Side-chain substitutions in a minibinder against a Purpureocillium dirigent protein

A surface made largely of glycine-rich loops offers a binder few side chains to grip. The site considered here, on a dirigent protein from Purpureocillium, mixes such exposed backbone with tyrosines, small nonpolar patches and scattered charges. A 64-residue minibinder must therefore cover the greasy parts while replacing the hydrogen bonds that the polar parts make with water. All structures and changes in binding described here come from computation, and none has been observed experimentally.

Target sequence, possibly one domain of the protein: MHLLLCLATVAGALSTRIAGEGVYRQPEAKSALTAKVEIGGAPANATTFDGVTSVIPIRGGVVGGSFFQGNLVANLSSSAERVLPGSNGGKTEVETRWVLEDGKGQRILANMHGMTTYANEALHGFGVARLMTDVDQYSWVSWETFSVEWTGEYYTGTAEFEVFSLASGGRRDGKPIKALLPPPGKAQ

Starting binder sequence: MYQIIVIIPRKNGGEIYIPYAFDDEEEFEKAKKESLEMVKRLEKKYKITVEIRFFDEKGEEIEA

Modelled complex:
Amino acid sequence: MHLLLCLATVAGALSTRIAGEGVYRQPEAKSALTAKVEIGGAPANATTFDGVTSVIPIRGGVVGGSFFQGNLVANLSSSAERVLPGSNGGKTEVETRWVLEDGKGQRILANMHGMTTYANEALHGFGVARLMTDVDQYSWVSWETFSVEWTGEYYTGTAEFEVFSLASGGRRDGKPIKALLPPPGKAQ
Amino acid sequence: MYQIIVIIPRKNGGEIYIPYAFDDEEEFEKAKKESLEMVKRLEKKYKITVEIRFFDEKGEEIEA
């Protein structure tokens, strides 16, 4: 019992990983959509208990990608920004809600959440995107995790966005990610 | 929190609002000077008039 307890303790300690070691290989990010968006106009502001939130008008945009070609529906699309005072700079938390529409009037809703940095007469940000639709040919987007990156310039008022689907690069230890394997009941 | 709001006429009409926020007065005063210089550069480069507004920690508008 003494030796088995010691071995179990050592085995437990040896199986403990050091925090901060990488577990996964770098994910692959595949381009899904790009957008060129016109932003501008006087924002609608609200002061709340947690600061100032601004709703930024979206004047329109063109959206394209391997599976979709269309436009932003301007009167149904907007961005909201919350100013981050602790940043001591031009940083905002962004919530974006867009309606995308193809040439047949078929729609995808895009919700994005992230951070914008305003610097050097330009803006840049990253976020997470959720795409949602009931249109059959696009329905797969509703089950994917997306990232998004954007840049813009102060004077042009035009911003460019790119949405990326994410895929696992796998584990560094070479073990399979079991949830990504085919279901065993289907392999007869 | 302190704020600086820069309002820039867009190339094709309308304007864009650029917010900067600070909870540190020293950073705010430094940024105020830098923002005024940026405004001059933008006005000269694009031959436009840029509006800039300053707000103190209580949210009241103040002069530069």

In the starting model, the binder's second strand runs across the site, making backbone hydrogen bonds to target Gly41 near one end and to Asn88 and Gly89 near the other. The binder's first strand, the loop after it and a helix gather around target Tyr154 and Tyr155, and the helix also reaches target Glu121. Each candidate is made from, and compared with, the best design so far, initially the starting binder.

Candidate 1 carries Q3H/E15L. Binder Gln3, in the first strand, only grazes target Val52 and Val83, while Glu15, in the second, forms the backbone hydrogen bond with target Gly41. The pair is far inferior by the score and is dropped. No reliable bound arrangement emerges, so there are no new contacts to inspect, and the loss cannot be assigned to either substitution alone.

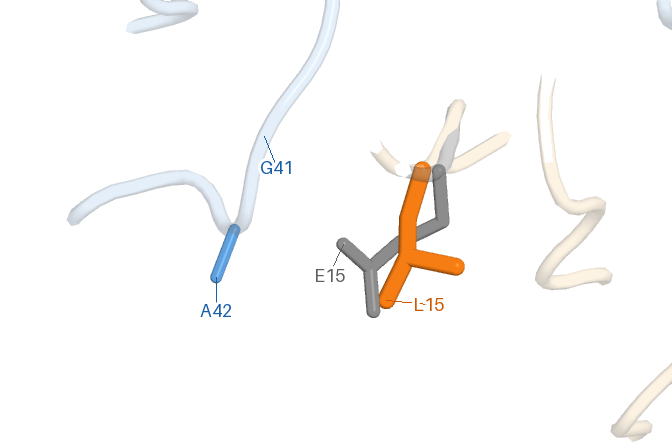
E15L near target Gly41 and Ala42, with the variant overlaid on the earlier design's pose; in the close-ups the old side chain is gray, the new one orange and the target blue. Throughout, dashed lines are the polar contacts of just the one model drawn; a bond that most other predictions lack is treated as absent in the text.

Candidate 2, Y46V, alters a tyrosine in the binder's helix that rests against target Tyr155. The substitution is predicted to be severely damaging, and the binder can no longer be placed with confidence. Valine is short and branches next to the backbone, so it may both fall short of the target's ring and sit poorly in a helix.

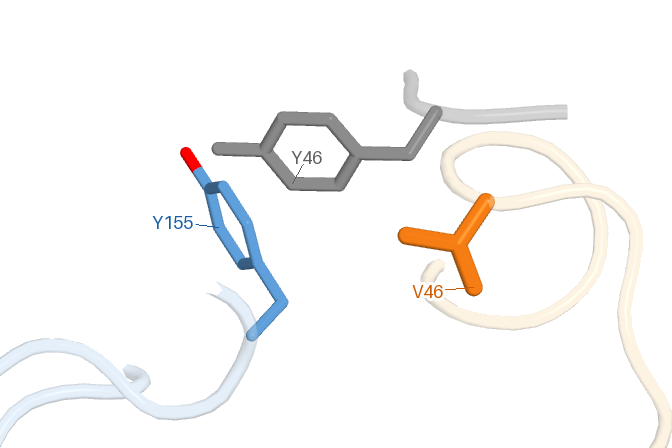
Y46V beside target Tyr155.

Candidate 3, Y46M, puts a long, flexible side chain in place of the same binder tyrosine, the neighbor of target Tyr155. It comes out far behind in the prediction, again without a trustworthy pose, and Tyr46 stays. Methionine suits helices well, so helix preference cannot explain both results. More likely the position needs tyrosine's broad ring, either to meet the target or to support the binder's own fold.

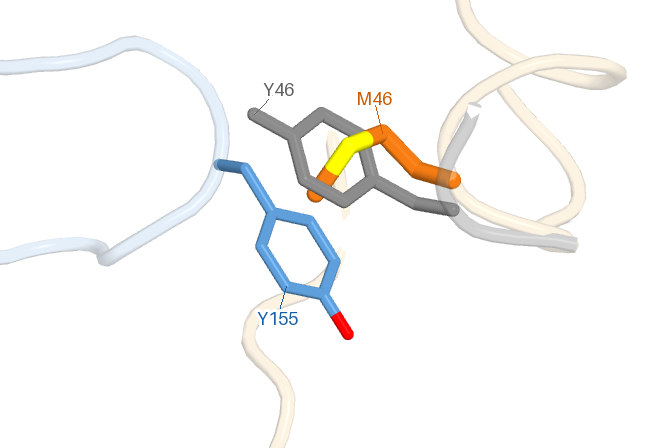
Y46M beside target Tyr155.

Candidate 4 introduces A21L in the second strand. Binder Ala21 lies against target Val83 and Pro85, and its backbone hydrogen-bonds with Asn88 and Gly89. By the score this design is greatly inferior, and it is set aside. Its placement on the target is uncertain. A plausible reading is that backbones close enough to hydrogen-bond leave too little room for leucine, however nonpolar the neighbors.

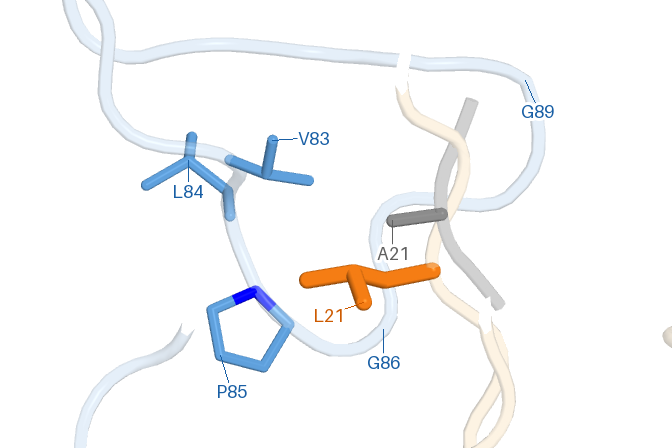
A21L among target Val83, Leu84, Pro85, Gly86 and Gly89.

Candidate 5, F22Y, adds a hydroxyl to a second-strand ring that lies over target Asn88 and Gly89. It comes out ahead in the prediction and becomes the best design so far. Tyr22 covers the same residues, binder Asp23 gains a hydrogen bond to the backbone of target Gly86, and binder Met1 loses contact with Pro85. The hydroxyl shows no bond of its own to the target, so any benefit may be indirect, perhaps from a ring that keeps its packing while better suiting a polar loop.

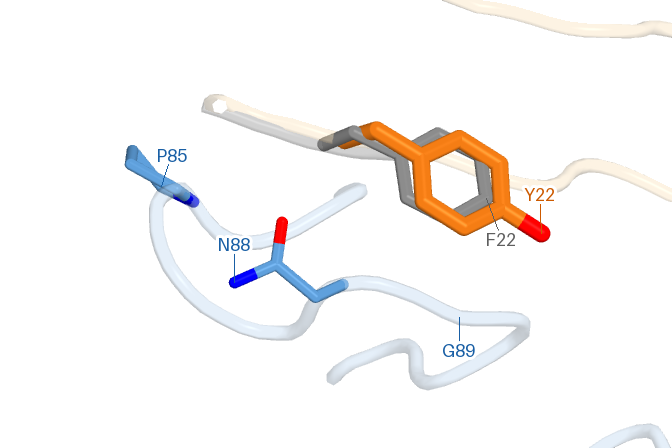
F22Y with target Pro85, Asn88 and Gly89.

Candidate 6 is A21G. In the current design, binder Ala21 engages the target through its backbone hydrogen bonds with Asn88 and Gly89. The change is predicted to be tolerated, with no clear advantage, so alanine is retained. Glycine preserves those bonds. Together with the leucine result, this suggests that the position contributes mainly its backbone and needs a side chain small enough to stay out of the way.

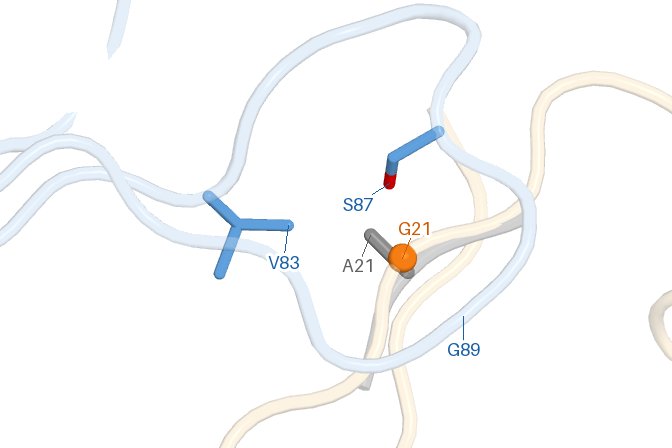
A21G near target Val83, Ser87 and Gly89.

Candidate 7 combines K11L/P19W. Binder Lys11, in the loop between the strands, both touches target Tyr155 and shares a backbone hydrogen bond with it, while Pro19, in the second strand, sits against target Val83 and Tyr118. The prediction puts this candidate far behind and yields no dependable complex, so neither change is kept. Tryptophan could crowd the space that a compact proline fills, but the effect of the leucine cannot be separated from it.

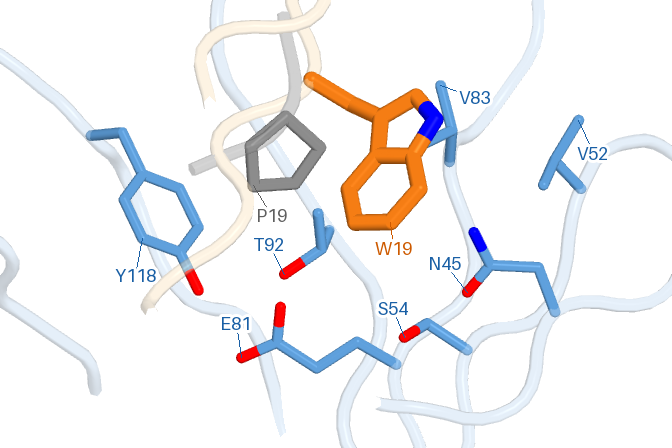
P19W amid target residues including Glu81, Val83, Thr92 and Tyr118.

Candidate 8 brings together G14S/E27L. Binder Gly14, in the second strand, has only glancing contact with target Arg59, as does the helix residue Glu27 with target Asn88. The pair is superior by the score, and both substitutions are carried forward. Ser14 now lies against target Gly40 and Arg59, and Leu27 against Asn88. Binder Asp23 adds packing and a hydrogen bond with Asn88. Binder Arg10 trades packing on target Gly157 for a hydrogen bond to its backbone, and is no longer near the like charge of Arg59. A closer fit at both ends of the interface may explain the gain, though neither substitution can be credited alone.

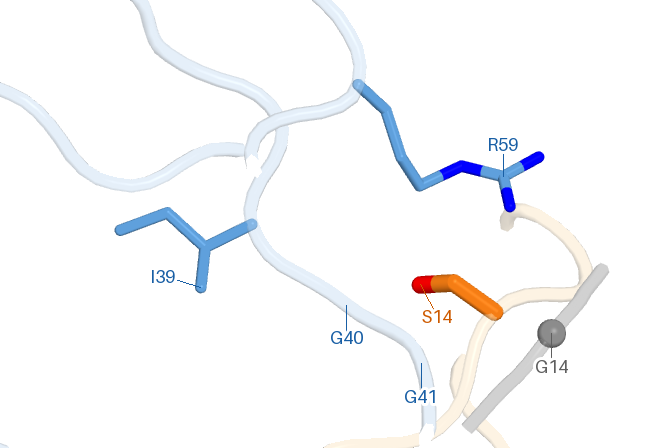
G14S near target Ile39, Gly40, Gly41 and Arg59.

Candidate 9, L27Y, enlarges the binder helix residue that now leans on target Asn88. It is inferior by the score, so leucine remains. Tyrosine still touches Asn88, but binder Asp23 loses its packing on that residue and its hydrogen bond to the Gly86 backbone. The larger, stiffer ring may disturb the way this end of the binder seats against the target loop.

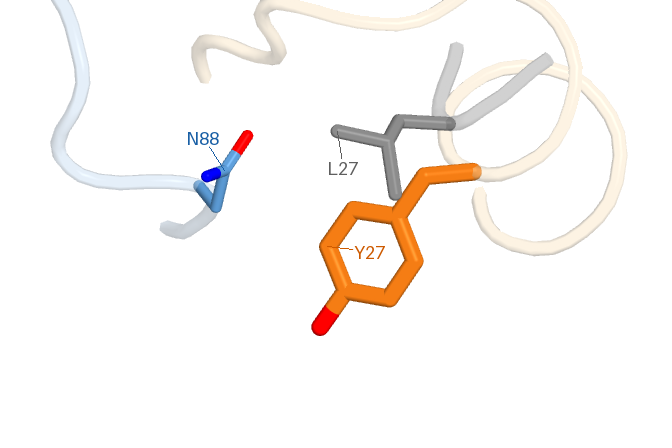
L27Y beside target Asn88.

Candidate 10, M1G, removes the binder's N-terminal side chain, which in this design contacts target Val83 and Pro85. The prediction is essentially level, and Met1 is kept. Glycine makes no lasting contact with the target. Elsewhere, binder Arg10 exchanges hydrogen bonds to the backbone of target Ile39 and Gly157 for packing on Tyr155 and Gly157, binder Lys11 reaches Thr156, and Ser14 leaves Arg59. The methionine's contact appears dispensable, as may happen at a mobile chain end.

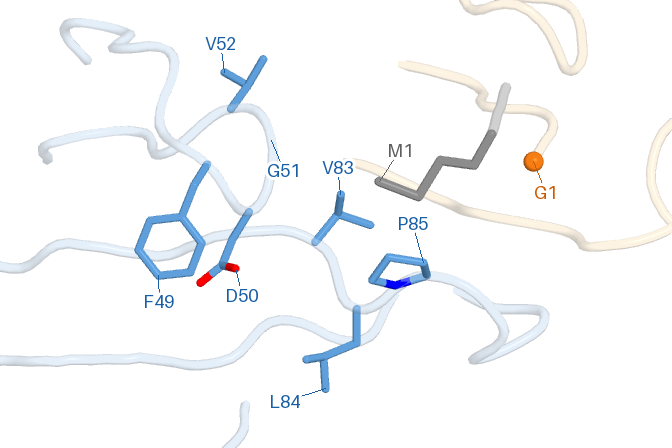
M1G near target residues including Val52, Val83, Leu84 and Pro85.

Candidate 11, E15D, shortens the acidic side chain of the binder residue whose backbone pairs with target Gly41. This is predicted to be damaging and is not adopted. The bond to Gly41 survives, but binder Lys11 loses both its backbone bond and its packing with target Tyr155, which binder Ile8 and Arg10 now touch. Keeping the charge is evidently insufficient. Aspartate is less suited to strands than glutamate and may unsettle the nearby loop.

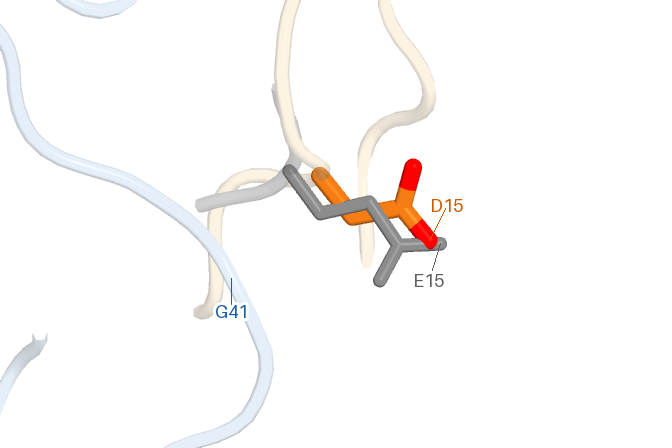
E15D beside target Gly41.

Candidate 12, E15S, places a small neutral residue at the same binder position, opposite target Gly41. It also comes out behind in the prediction, and Glu15 stays. Ser15 merely brushes Gly40 and Gly41 without the backbone bond, while binder Tyr17 loses contact with Gly41 and Ser14 with Arg59. Glutamate's combination of length and polarity may help position this strand, an inference that also fits the aspartate and the earlier, confounded leucine result.

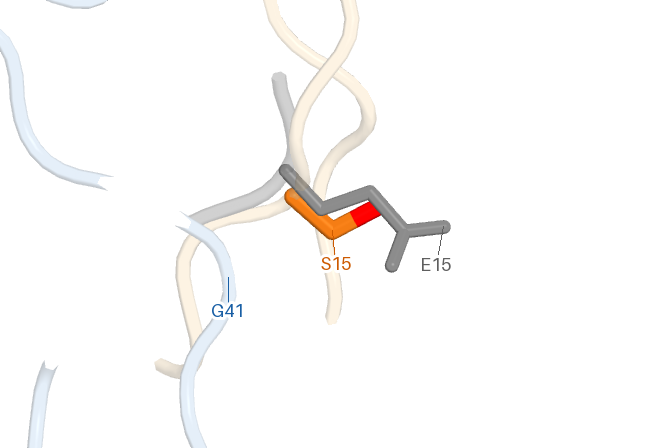
E15S beside target Gly41.

Candidate 13, Y17H, changes a second-strand ring that spans target Gly41, Ala42 and Pro43. The substitution is predicted to be advantageous, giving a new best design so far. His17 touches only Pro43. Binder Arg10 and Lys11 gain packing around target Tyr155, Thr156 and Gly157, while Arg10 gives up its bonds to the Ile39 and Gly157 backbone and Ser14 leaves Arg59. The same shifts accompany M1G without benefit, so the contacts do not readily explain the gain. The smaller ring may simply fit this loop more comfortably.

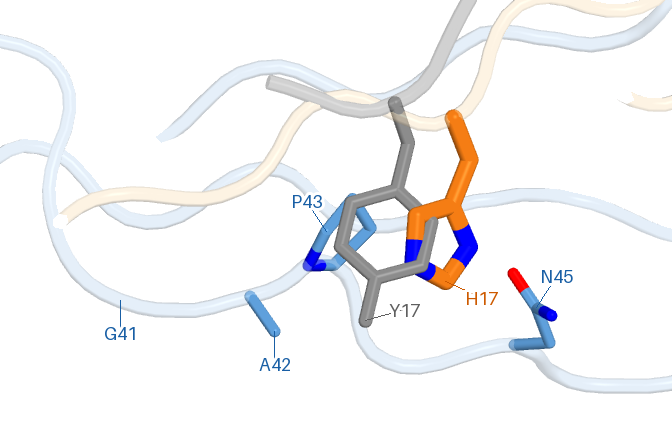
Y17H with target Gly41, Ala42, Pro43 and Asn45.

Candidate 14 is R10L, in the first strand. Binder Arg10 now hydrogen-bonds to the backbone of target Glu153 and Tyr154 and lies against Tyr155 and Gly157. This design is far inferior by the score, and arginine is retained. Leucine keeps the packing, but its side chain cannot form hydrogen bonds. Nearby, binder Asn12 loses its bonds to the backbone of target Thr156 and Gly157, and new contacts from binder Ser14, Pro19 and Asp23 do not compensate. Arginine probably anchors this region by donating hydrogen bonds to exposed carbonyl groups.

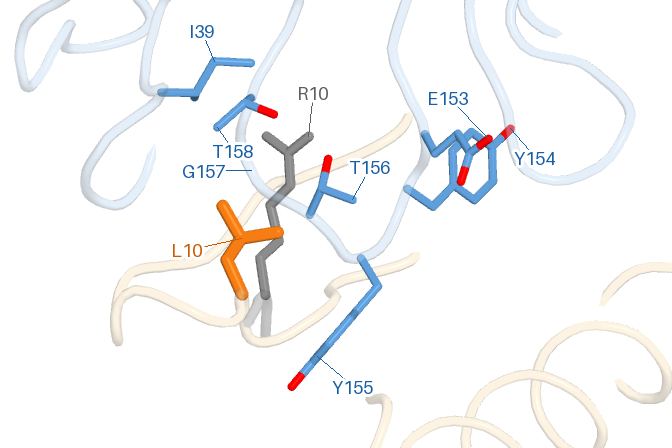
R10L near target Ile39 and the stretch from Glu153 to Thr158.

Candidate 15, I16L, moves the branch point of a second-strand side chain that only skims target Tyr118, Leu123 and Tyr154. It is neither clearly ahead nor behind in the prediction, so Ile16 remains. Leucine settles against Tyr154 and binder Ser14 touches Gly41, but binder Met38 loses contact with target Glu121. Either nonpolar shape seems adequate here, and a closer local contact need not improve the whole.

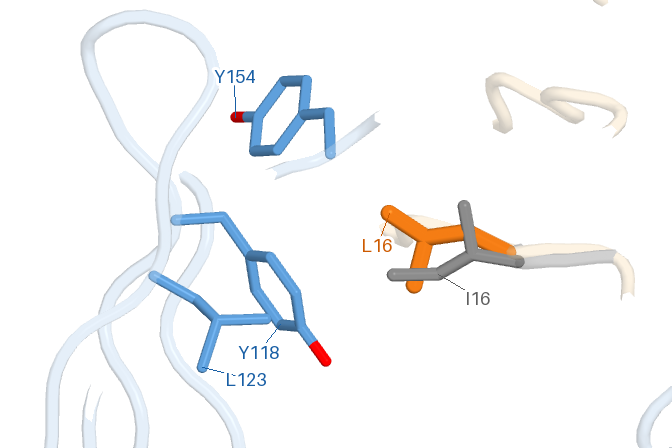
I16L near target Tyr118, Leu123 and Tyr154.

Candidate 16 pairs K11V/Y20L. Binder Lys11 touches target Tyr155 and Thr156 and has a backbone bond to Tyr155, while Tyr20, in the second strand, covers target Gly89 and Gly90 and hydrogen-bonds to Tyr154. The combination is predicted to be damaging and is discarded. Val11 keeps both interactions with Tyr155 but loses Thr156, and Leu20 touches only Gly89. The backbone bond to target Thr156 from binder Asn12 disappears, although Arg10 gains one. Losing the tyrosine's bridge between target loops is a plausible cause, but the valine may also contribute.

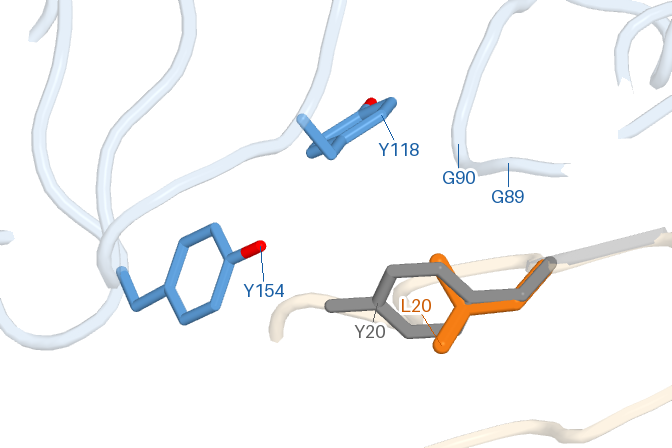
Y20L with target Gly89, Gly90, Tyr118 and Tyr154.

The best design overall is candidate 13, which carries G14S/Y17H/F22Y/E27L. It is far superior to the starting binder by the score, and its interface is modelled with confidence.

Final binder sequence: MYQIIVIIPRKNGSEIHIPYAYDDEELFEKAKKESLEMVKRLEKKYKITVEIRFFDEKGEEIEA

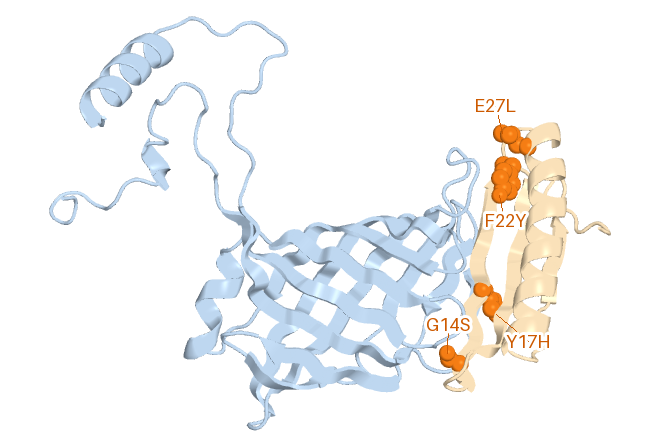
The final complex, with the target pale blue, the binder pale orange and the side chains that differ from the start as orange spheres.

Against this target, the predictions favor a binder that satisfies exposed loop backbone and fits closely around it. Binder positions 11, 15 and 21 make backbone bonds to target Tyr155, Gly41 and the Asn88–Gly89 turn, respectively, with glutamate preferred at 15 and alanine or glycine at 21. Position 10 favors arginine, whose hydrogen bonds to the target backbone are supplemented by those of binder Asn12. Tyrosine is preferred at 46, against target Tyr155, and at 22, over Asn88 and Gly89, while histidine suits 17, beside Pro43. Serine at 14 and leucine at 27 are supported as a pair. Lys11, Pro19 and Tyr20 are prudent to keep, although they are only tested in double substitutions. Binder Ile18 against target Tyr118 and Tyr154, and the salt bridge from binder Arg41 to target Glu121, persist but are untested.

The predictions leave some freedom at binder positions 1 and 16. They disfavor added bulk at 21, tyrosine at 27, shorter side chains at 15, aliphatic replacements for the ring at 46, and trading the hydrogen bonds of Arg10 for nonpolar packing alone.